The binder covers a patch on a DUF4258 domain-containing protein from Methanobrevibacter. One part of this surface is a loop rich in lysine and arginine, and the other is a set of strands bearing tyrosines, aliphatic side chains and scattered charges. All structures and binding effects described here are computed, and none is measured.

Target sequence: MTIRLDENNIIDFLHGCNKNQLRQTKHSNKRRKFRQILFDDICRLIIEESPINIEQEGSKKFDLTYDYNEEYNIYIVLAIKDKFINIVTQYIINK

The starting minibinder, 76 residues long, is the first lead: QPELSDAEFAAEVERYRRELIRRFARLLEREPGVTEADVARFFRRMPDDELYMIYEHYRDPSVIRHLTRRIRRAAR

Here is the predicted structure of the unmutated complex.
Amino acid sequence: MTIRLDENNIIDFLHGCNKNQLRQTKHSNKRRKFRQILFDDICRLIIEESPINIEQEGSKKFDLTYDYNEEYNIYIVLAIKDKFINIVTQYIINK
Amino acid sequence: QPELSDAEFAAEVERYRRELIRRFARLLEREPGVTEADVARFFRRMPDDELYMIYEHYRDPSVIRHLTRRIRRAAR
């Protein structure tokens, strides 16, 4: 039973998820430190924090910007699937 | 995946930087108020770690729109 997600309920929906439901899509990263550290931080942001900006791209695709630290925000694109959430895109942005 | 050395990382980032400059200069060539020099300056000022991460995603339309807005803002 799928509720209609929008900018008004997406945060509560994400905060109800757990890390096991989050998956990165196909990525190639030749520096292991970026893959592991950033993934854990991204999962924390999605499940525990509120984005500073939300933009809905379609019924199941959301662009989220999170305040990360003094130097960076993080831009994340999520695609909501039936049983999991794909982290399609993520990168840091200088403040 | 094998870990890049610092020298290999720097070389790869510079290759990515040149490619991003080339692609966005072409993408924005008819954009009023944005010059090729503006695009080059935007990506040259981007820190290596940010640029490395963006490179995996620049074909995503959401990322293209977001970067285009940032480039326009920086060009003002």
């Amino acid at each position: 039973m799928t509720i209609r997600l929008d900018e008004n309920n997406i945060i509560d929906f994400l905060h109800g998820c757990n890390k096991n439901q989050l998956r990165q899509t196909k990525h190639s990263n030749k520096r292991r430190k970026f893959r592991q550290i950033l993934f854990d931080d991204i999962c924390r942001l999605i499940i525990e924090e509120s984005p500073i900006n939300i933009e809905q791209e379609g019924s199941k695709k959301f662009d989220l910007t999170y305040d990360y630290n003094e130097e960076y925000n993080i831009y994340i694109v999520l695609a909501i699937k039936d049983k999991f959430i794909n982290i399609v895109t993520q990168y840091i942005i200088n403040k | 995946q094998p870990e890049l050395s610092d020298a290999e990382f720097a070389a790869e980032v510079e290759r990515y930087r040149r490619e991003l400059i080339r692609r966005f200069a072409r993408l924005l060539e008819r954009e009023p108020g944005v010059t090729e020099a503006d695009v080059a300056r935007f990506f040259r000022r981007m820190p290596d770690d940010e640029l490395y991460m963006i490179y995996e995603h620049y074909r995503d339309p959401s990322v293209i729109r977001h970067l285009t807005r940032r480039i326009r803002r920086a060009a003002r």

## D60E/S62G

Is the D60E/S62G candidate predicted to bind more strongly or more weakly than the current lead? More weakly. In the lead, loop residue D60 forms a salt bridge with target K61 and a hydrogen bond with T89, while the backbone of S62, in helix 4, bonds to target Y75. The candidate cannot be placed reliably. A longer acid may overshoot its partners, or glycine may loosen the helix.

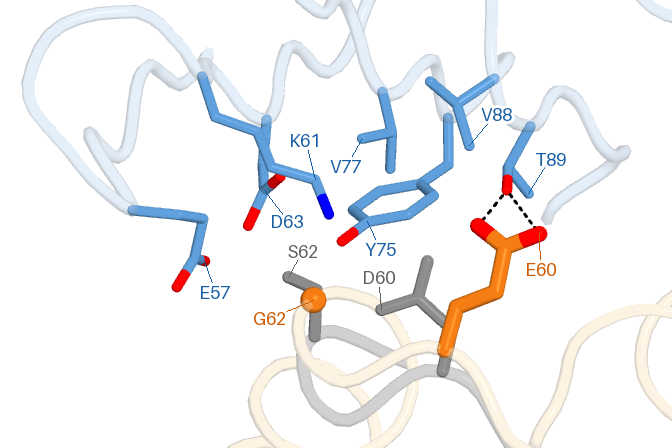
D60E/S62G near target K61, Y75 and T89, with old side chains gray, new ones orange and target residues blue. Each close-up shows one of several predicted models, with close polar atoms joined by dashes; the text goes by what most predictions agree on, which may be fewer bonds.

## I54F/D60E

Would you rate I54F/D60E positive, negative or null for predicted affinity? Strongly negative. I54, in helix 3, rests against target Y91, where a phenyl ring may be too bulky. No dependable pose emerges, and with D60E also present, the ring's share of the loss is unknown.

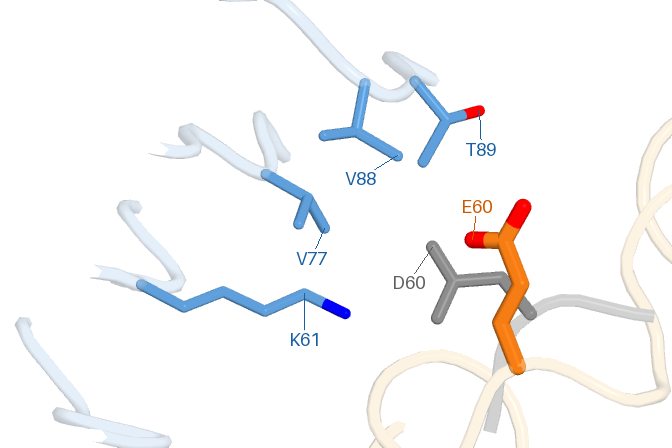
D60E beside target K61, V77, V88 and T89.

## M53Q/H57Q

Could M53Q/H57Q cost the binder some grip? Yes, the modelled grip loosens. In helix 3, M53 lies against target Y91 and I92, while H57 touches target H27 and T89 and bonds to the Q90 backbone. The new arrangement is uncertain, but glutamines plausibly replace that nonpolar and ring packing poorly.

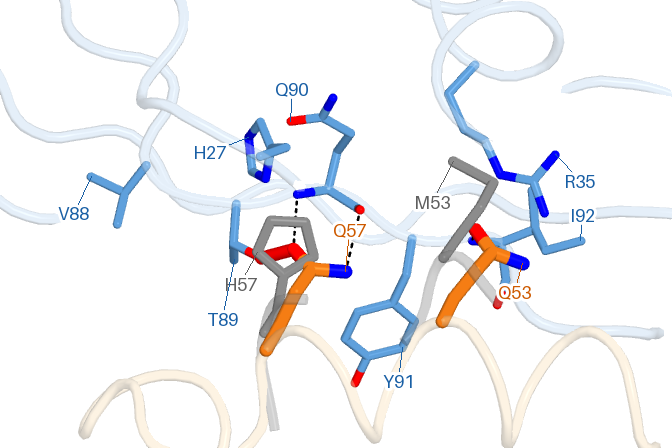
M53Q/H57Q with target H27, T89, Q90, Y91 and I92.

## M53R/E56K

Is M53R/E56K expected to bind worse than the current lead? Yes, worse. It puts a charge in place of the methionine on target Y91 and I92, and reverses the charge beside target S28. No clear binding mode appears, perhaps because two new cations face an already basic surface.

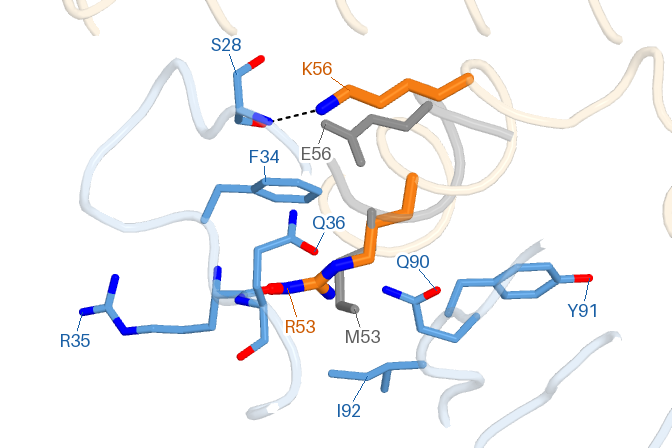
M53R/E56K near target S28, R35, Y91 and I92.

## E50R/E56H

What does E50R/E56H do to predicted binding? It impairs it severely. E50, in helix 3, leans on target I93 and bonds to the N94 backbone, a bond that arginine may not reproduce. The placement is unresolved, though this pair, like the previous one, makes the helix less acidic.

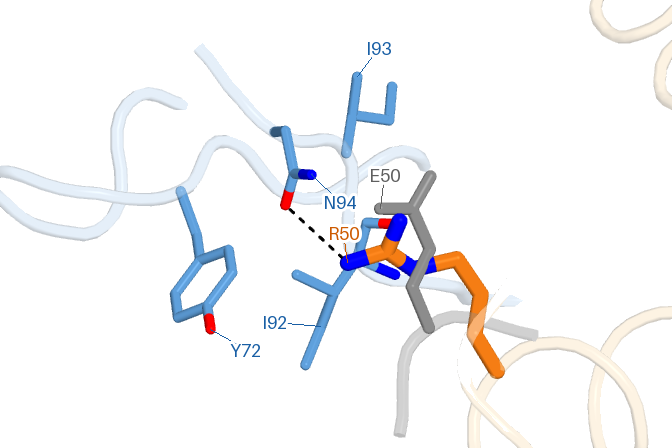
E50R beside target I92, I93 and N94.

## V63L/H66E

Stronger or weaker: which word suits the computed binding of V63L/H66E? Weaker. Both helix 4 residues meet target tyrosines in the lead, with V63 against Y91, and H66 against Y75 while bonding to Y91. The candidate's pose is doubtful. Leucine may crowd this spot, and glutamate has no ring to lay on a tyrosine.

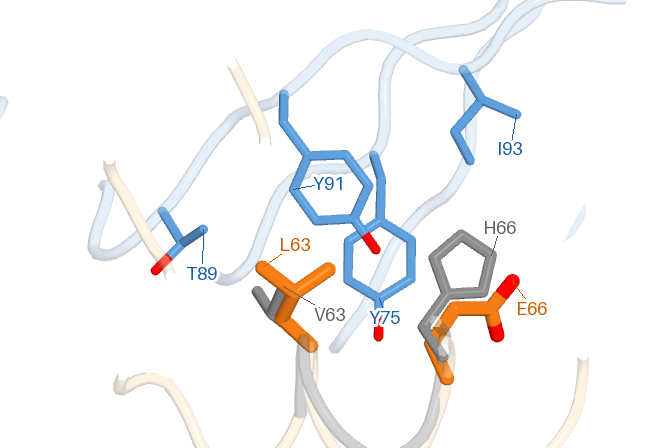
V63L/H66E with target Y75, T89 and Y91.

## F9Q/D49W

Is F9Q/D49W a plus, a minus or neither for modelled affinity? A minus. F9 in helix 1 and D49 in helix 3 both touch target F34, and F9 also meets target R31. No convincing complex forms. Glutamine may be too polar for the first site, or tryptophan too large for the second.

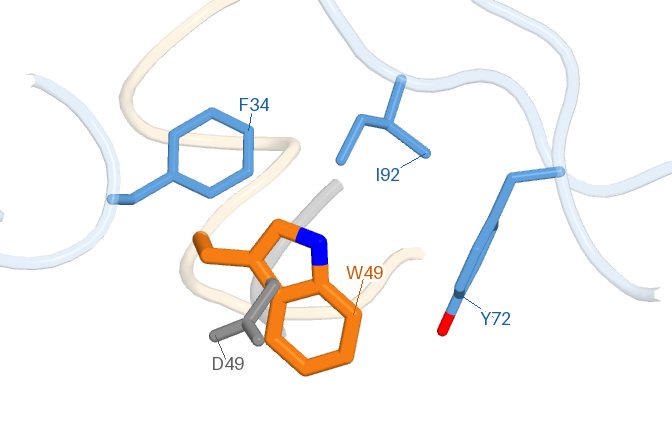
D49W near target F34, Y72 and I92.

## E3F/R69E

Might E3F/R69E loosen the binder's hold? No, the predicted hold stays about as before. Near the binder's N terminus, E3 gives up a salt bridge to target R31 and a bond to the R32 backbone, while F3 lies along target K30, R31, R32 and R35. Packing seems to compensate for the lost polar contacts. In helix 4, R69 only grazes target E55, and E69 has no lasting partner. The lead is unchanged.

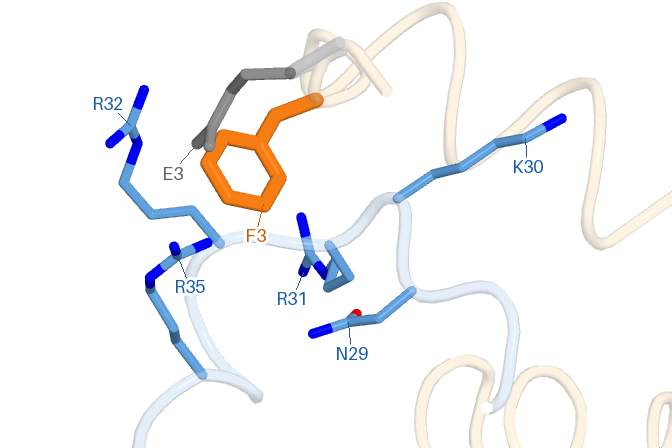
E3F among target K30, R31, R32 and R35.

## Q1A/S62A

Does Q1A/S62A bind worse than the current lead in the model? No, they are comparable, and the lead stays. Q1 merely brushes target K30, so there is little to lose. A62 trades the backbone bond to target Y75 for packing against target E57, which suggests that serine's hydroxyl is dispensable.

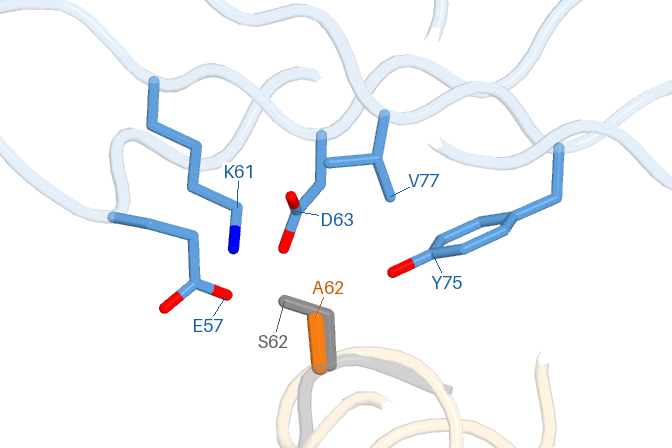
S62A near target E57, K61 and Y75.

## F9I/S62T

How does F9I/S62T affect expected binding? It improves it greatly, and this candidate becomes the current lead. I9 keeps the contacts with target R31 and F34 and adds K33. T62 replaces the bond to target Y75 with hydrogen bonds to E57 and K61 and packing on D63 and V77. Threonine's hydroxyl and methyl seem well matched to this mixed polar and nonpolar spot.

Helix 1 also gains salt bridges from D6 to target K33 and from E12 to target R31, and V13 reaches target F34. Meanwhile, binder E3 and L4 lose their bonds to the target backbone. Neither mutation can be credited alone.

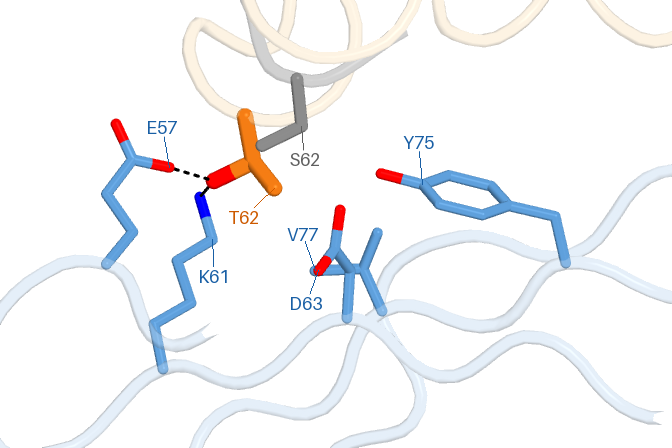
S62T with target E57, K61, D63 and V77.

## Q1R/T62R

Should Q1R/T62R give stronger or weaker predicted binding? Much weaker. Q1 hardly reaches target R31, whereas T62 fits closely among target E57, K61, D63 and V77. With no reliable pose the cause is open, but arginine may well be too long for threonine's place.

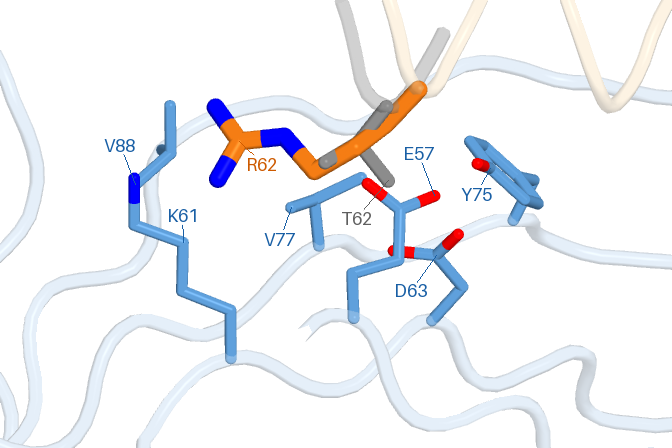
T62R among target E57, K61, D63 and V77.

## T62G/V63F

Does T62G/V63F count as positive, negative or null for computed affinity? Heavily negative. Glycine removes the threonine side chain, and phenylalanine adds bulk where V63 sits against target T89 and Y91. The binder finds no settled position, so both a gap and crowding are possible causes.

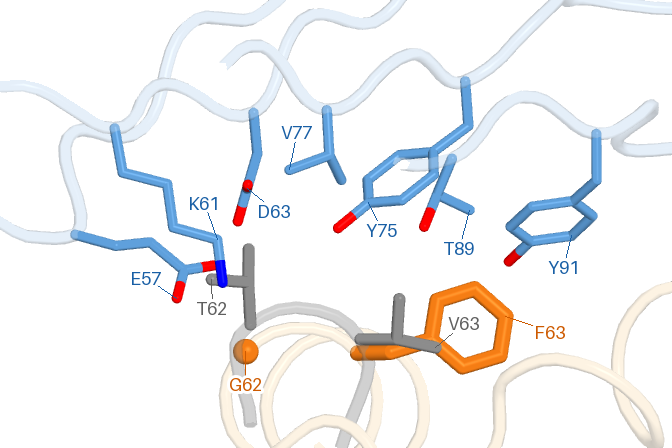
T62G/V63F near target E57, K61, T89 and Y91.

## P47A/D49Y

Could P47A/D49Y weaken the grip? Yes, the predicted grip loosens sharply. Loop residue P47 touches target N94, and in the current lead D49 both meets target F34 and pairs with R35. The pose becomes uncertain. Tyrosine cannot supply that salt bridge, and losing proline may relax the approach to helix 3.

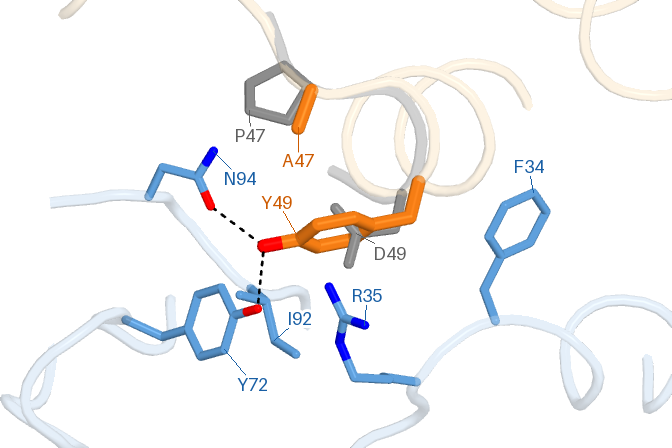
P47A/D49Y with target F34, R35 and N94.

## I9E/D49S

Is I9E/D49S a poorer binder than the current lead, as modelled? Yes, far poorer. E9 touches only target K33, losing R31 and F34, while S49 stays on target F34 but loses the salt bridge to R35. Even beside a basic loop, position 9 appears to need nonpolar packing more than an acid.

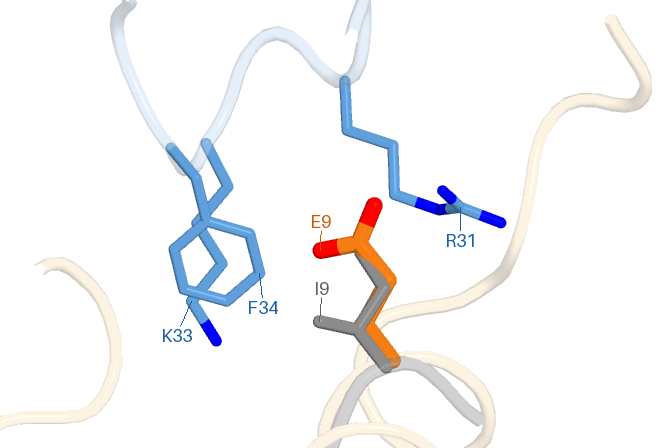
I9E beside target R31, K33 and F34.

## E12D/R65Y

In brief, what is the predicted effect of E12D/R65Y on binding? A large impairment. D12 in helix 1 keeps the salt bridge to target R31. In helix 4, R65 only skims target E57, and Y65 likewise skims E55 and E57. A few contacts even appear elsewhere, so the contacts do not explain the drop.

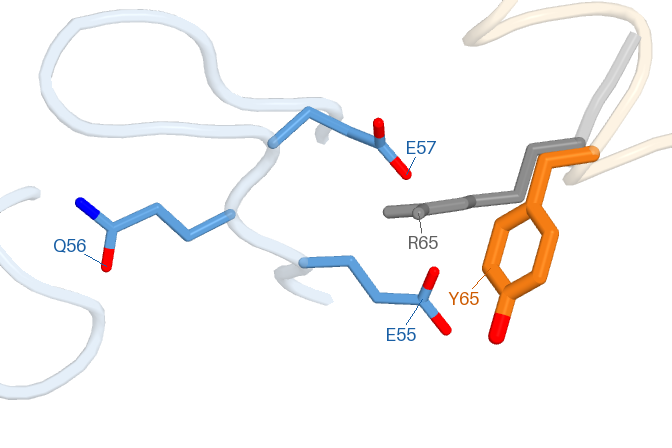
R65Y near target E55 and E57.

## I54V/E56Q

Which describes the expected binding of I54V/E56Q, stronger or weaker? Stronger, and it becomes the current lead. V54 still rests on target Y91 with a smaller side chain. Where E56 only grazed target H27 and S28, Q56 packs against S28 and bonds through its backbone to target K26.

Binder Y52 also gains target N29, although M53 loses target I37 and H66 loses its bond to target Y91. Helix 3 may sit closer to the loop, but the two mutations' effects cannot be separated.

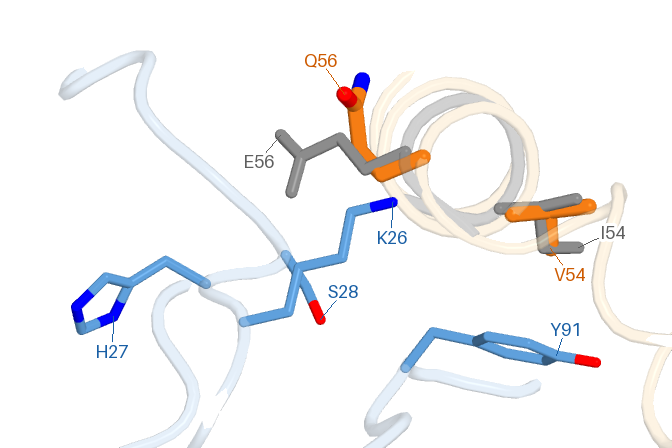
I54V/E56Q with target K26, H27, S28 and Y91.

## P47R/H66Y

How would you rate P47R/H66Y for predicted affinity? Very negative. It replaces the proline on target N94 and enlarges the ring lying on target Y75. No trustworthy pose results. Both positions have now changed twice in losing pairs, hinting that their original shapes matter.

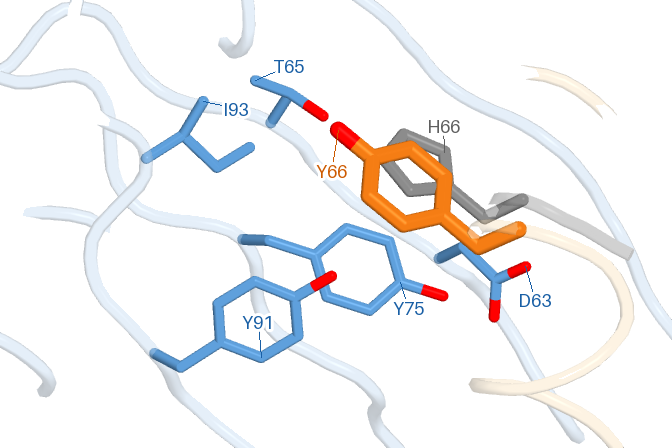
H66Y near target Y75, Y91 and I93.

## Y52W/H57E

Could Y52W/H57E cost the binder some of its hold? Yes, the computed hold slackens greatly. W52, in helix 3, keeps target R31 and F34 but loses N29. H57 touches target K26 and T89 and bonds to S28 and the V88 backbone, whereas E57 in the binder only packs on target T89 and Y91. Q56 also loses its contacts, suggesting that helix 3 slips away from the loop.

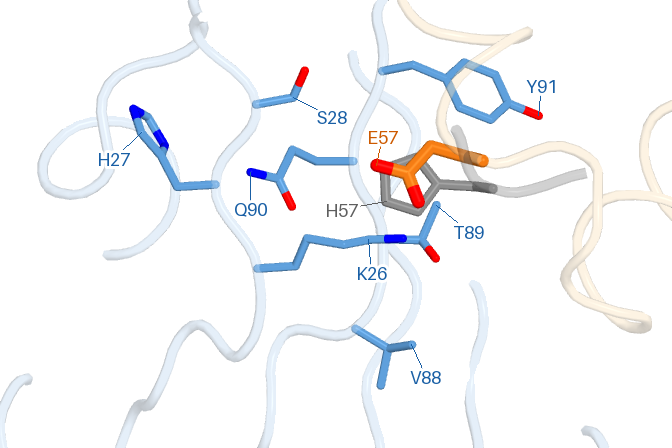
H57E among target K26, S28, V88, T89 and Y91.

## V54F/D60S

Is V54F/D60S predicted to bind worse than the current lead? Yes, much worse. Phenylalanine again replaces a branched side chain against target Y91. Serine removes an acid that sits close to target E57, but also forfeits the salt bridge to K61. The placement is unreliable, so crowding and the missing charge both remain candidates for the cause.

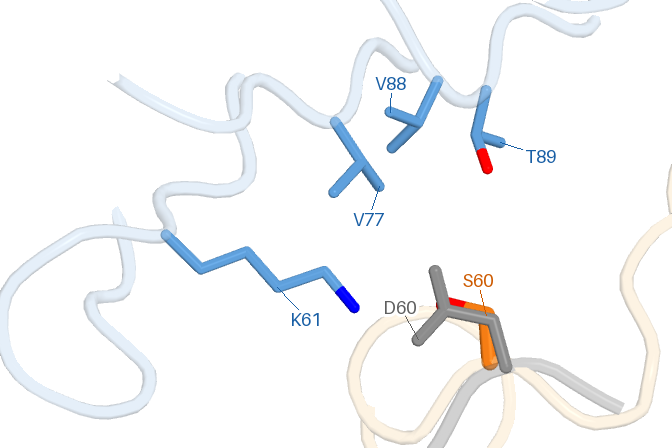
D60S near target K61, V77 and T89, with the variant laid onto the earlier design's pose.

## What the target wants

The best design carries F9I/I54V/E56Q/S62T and is predicted to bind far better than the start: QPELSDAEIAAEVERYRRELIRRFARLLEREPGVTEADVARFFRRMPDDELYMVYQHYRDPTVIRHLTRRIRRAAR

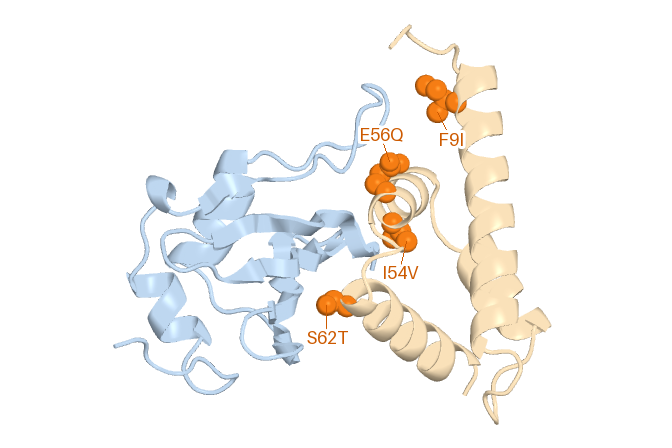
The whole final complex, with the target pale blue, the binder pale orange and the side chains that differ from the start as orange spheres.

Since every mutation comes in a pair, preferences at single positions are inferences. At the target's basic loop, the predictions favor a nonpolar side chain such as I9 against R31, K33 and F34. Around it, binder D6, E12 and D49 supply acids for target K33, R31 and R35.

Along helix 3, they favor keeping E50 by target I93 and N94, Y52 on the loop, and M53 and a compact V54 on target Y91. Neutral Q56 and the bonding ring of H57 hold the region around target K26 and S28. Further along, they favor D60 for target K61, a small branched T62 between target E57 and V77, V63 on target Y91, and H66 on target Y75.

Binder positions 1, 3 and 69 look tolerant. The predictions argue against large aromatics at 49, 54 and 63, polar replacements at 9 and 53, added positive charge in helix 3, glycine or arginine at 62, and replacing P47.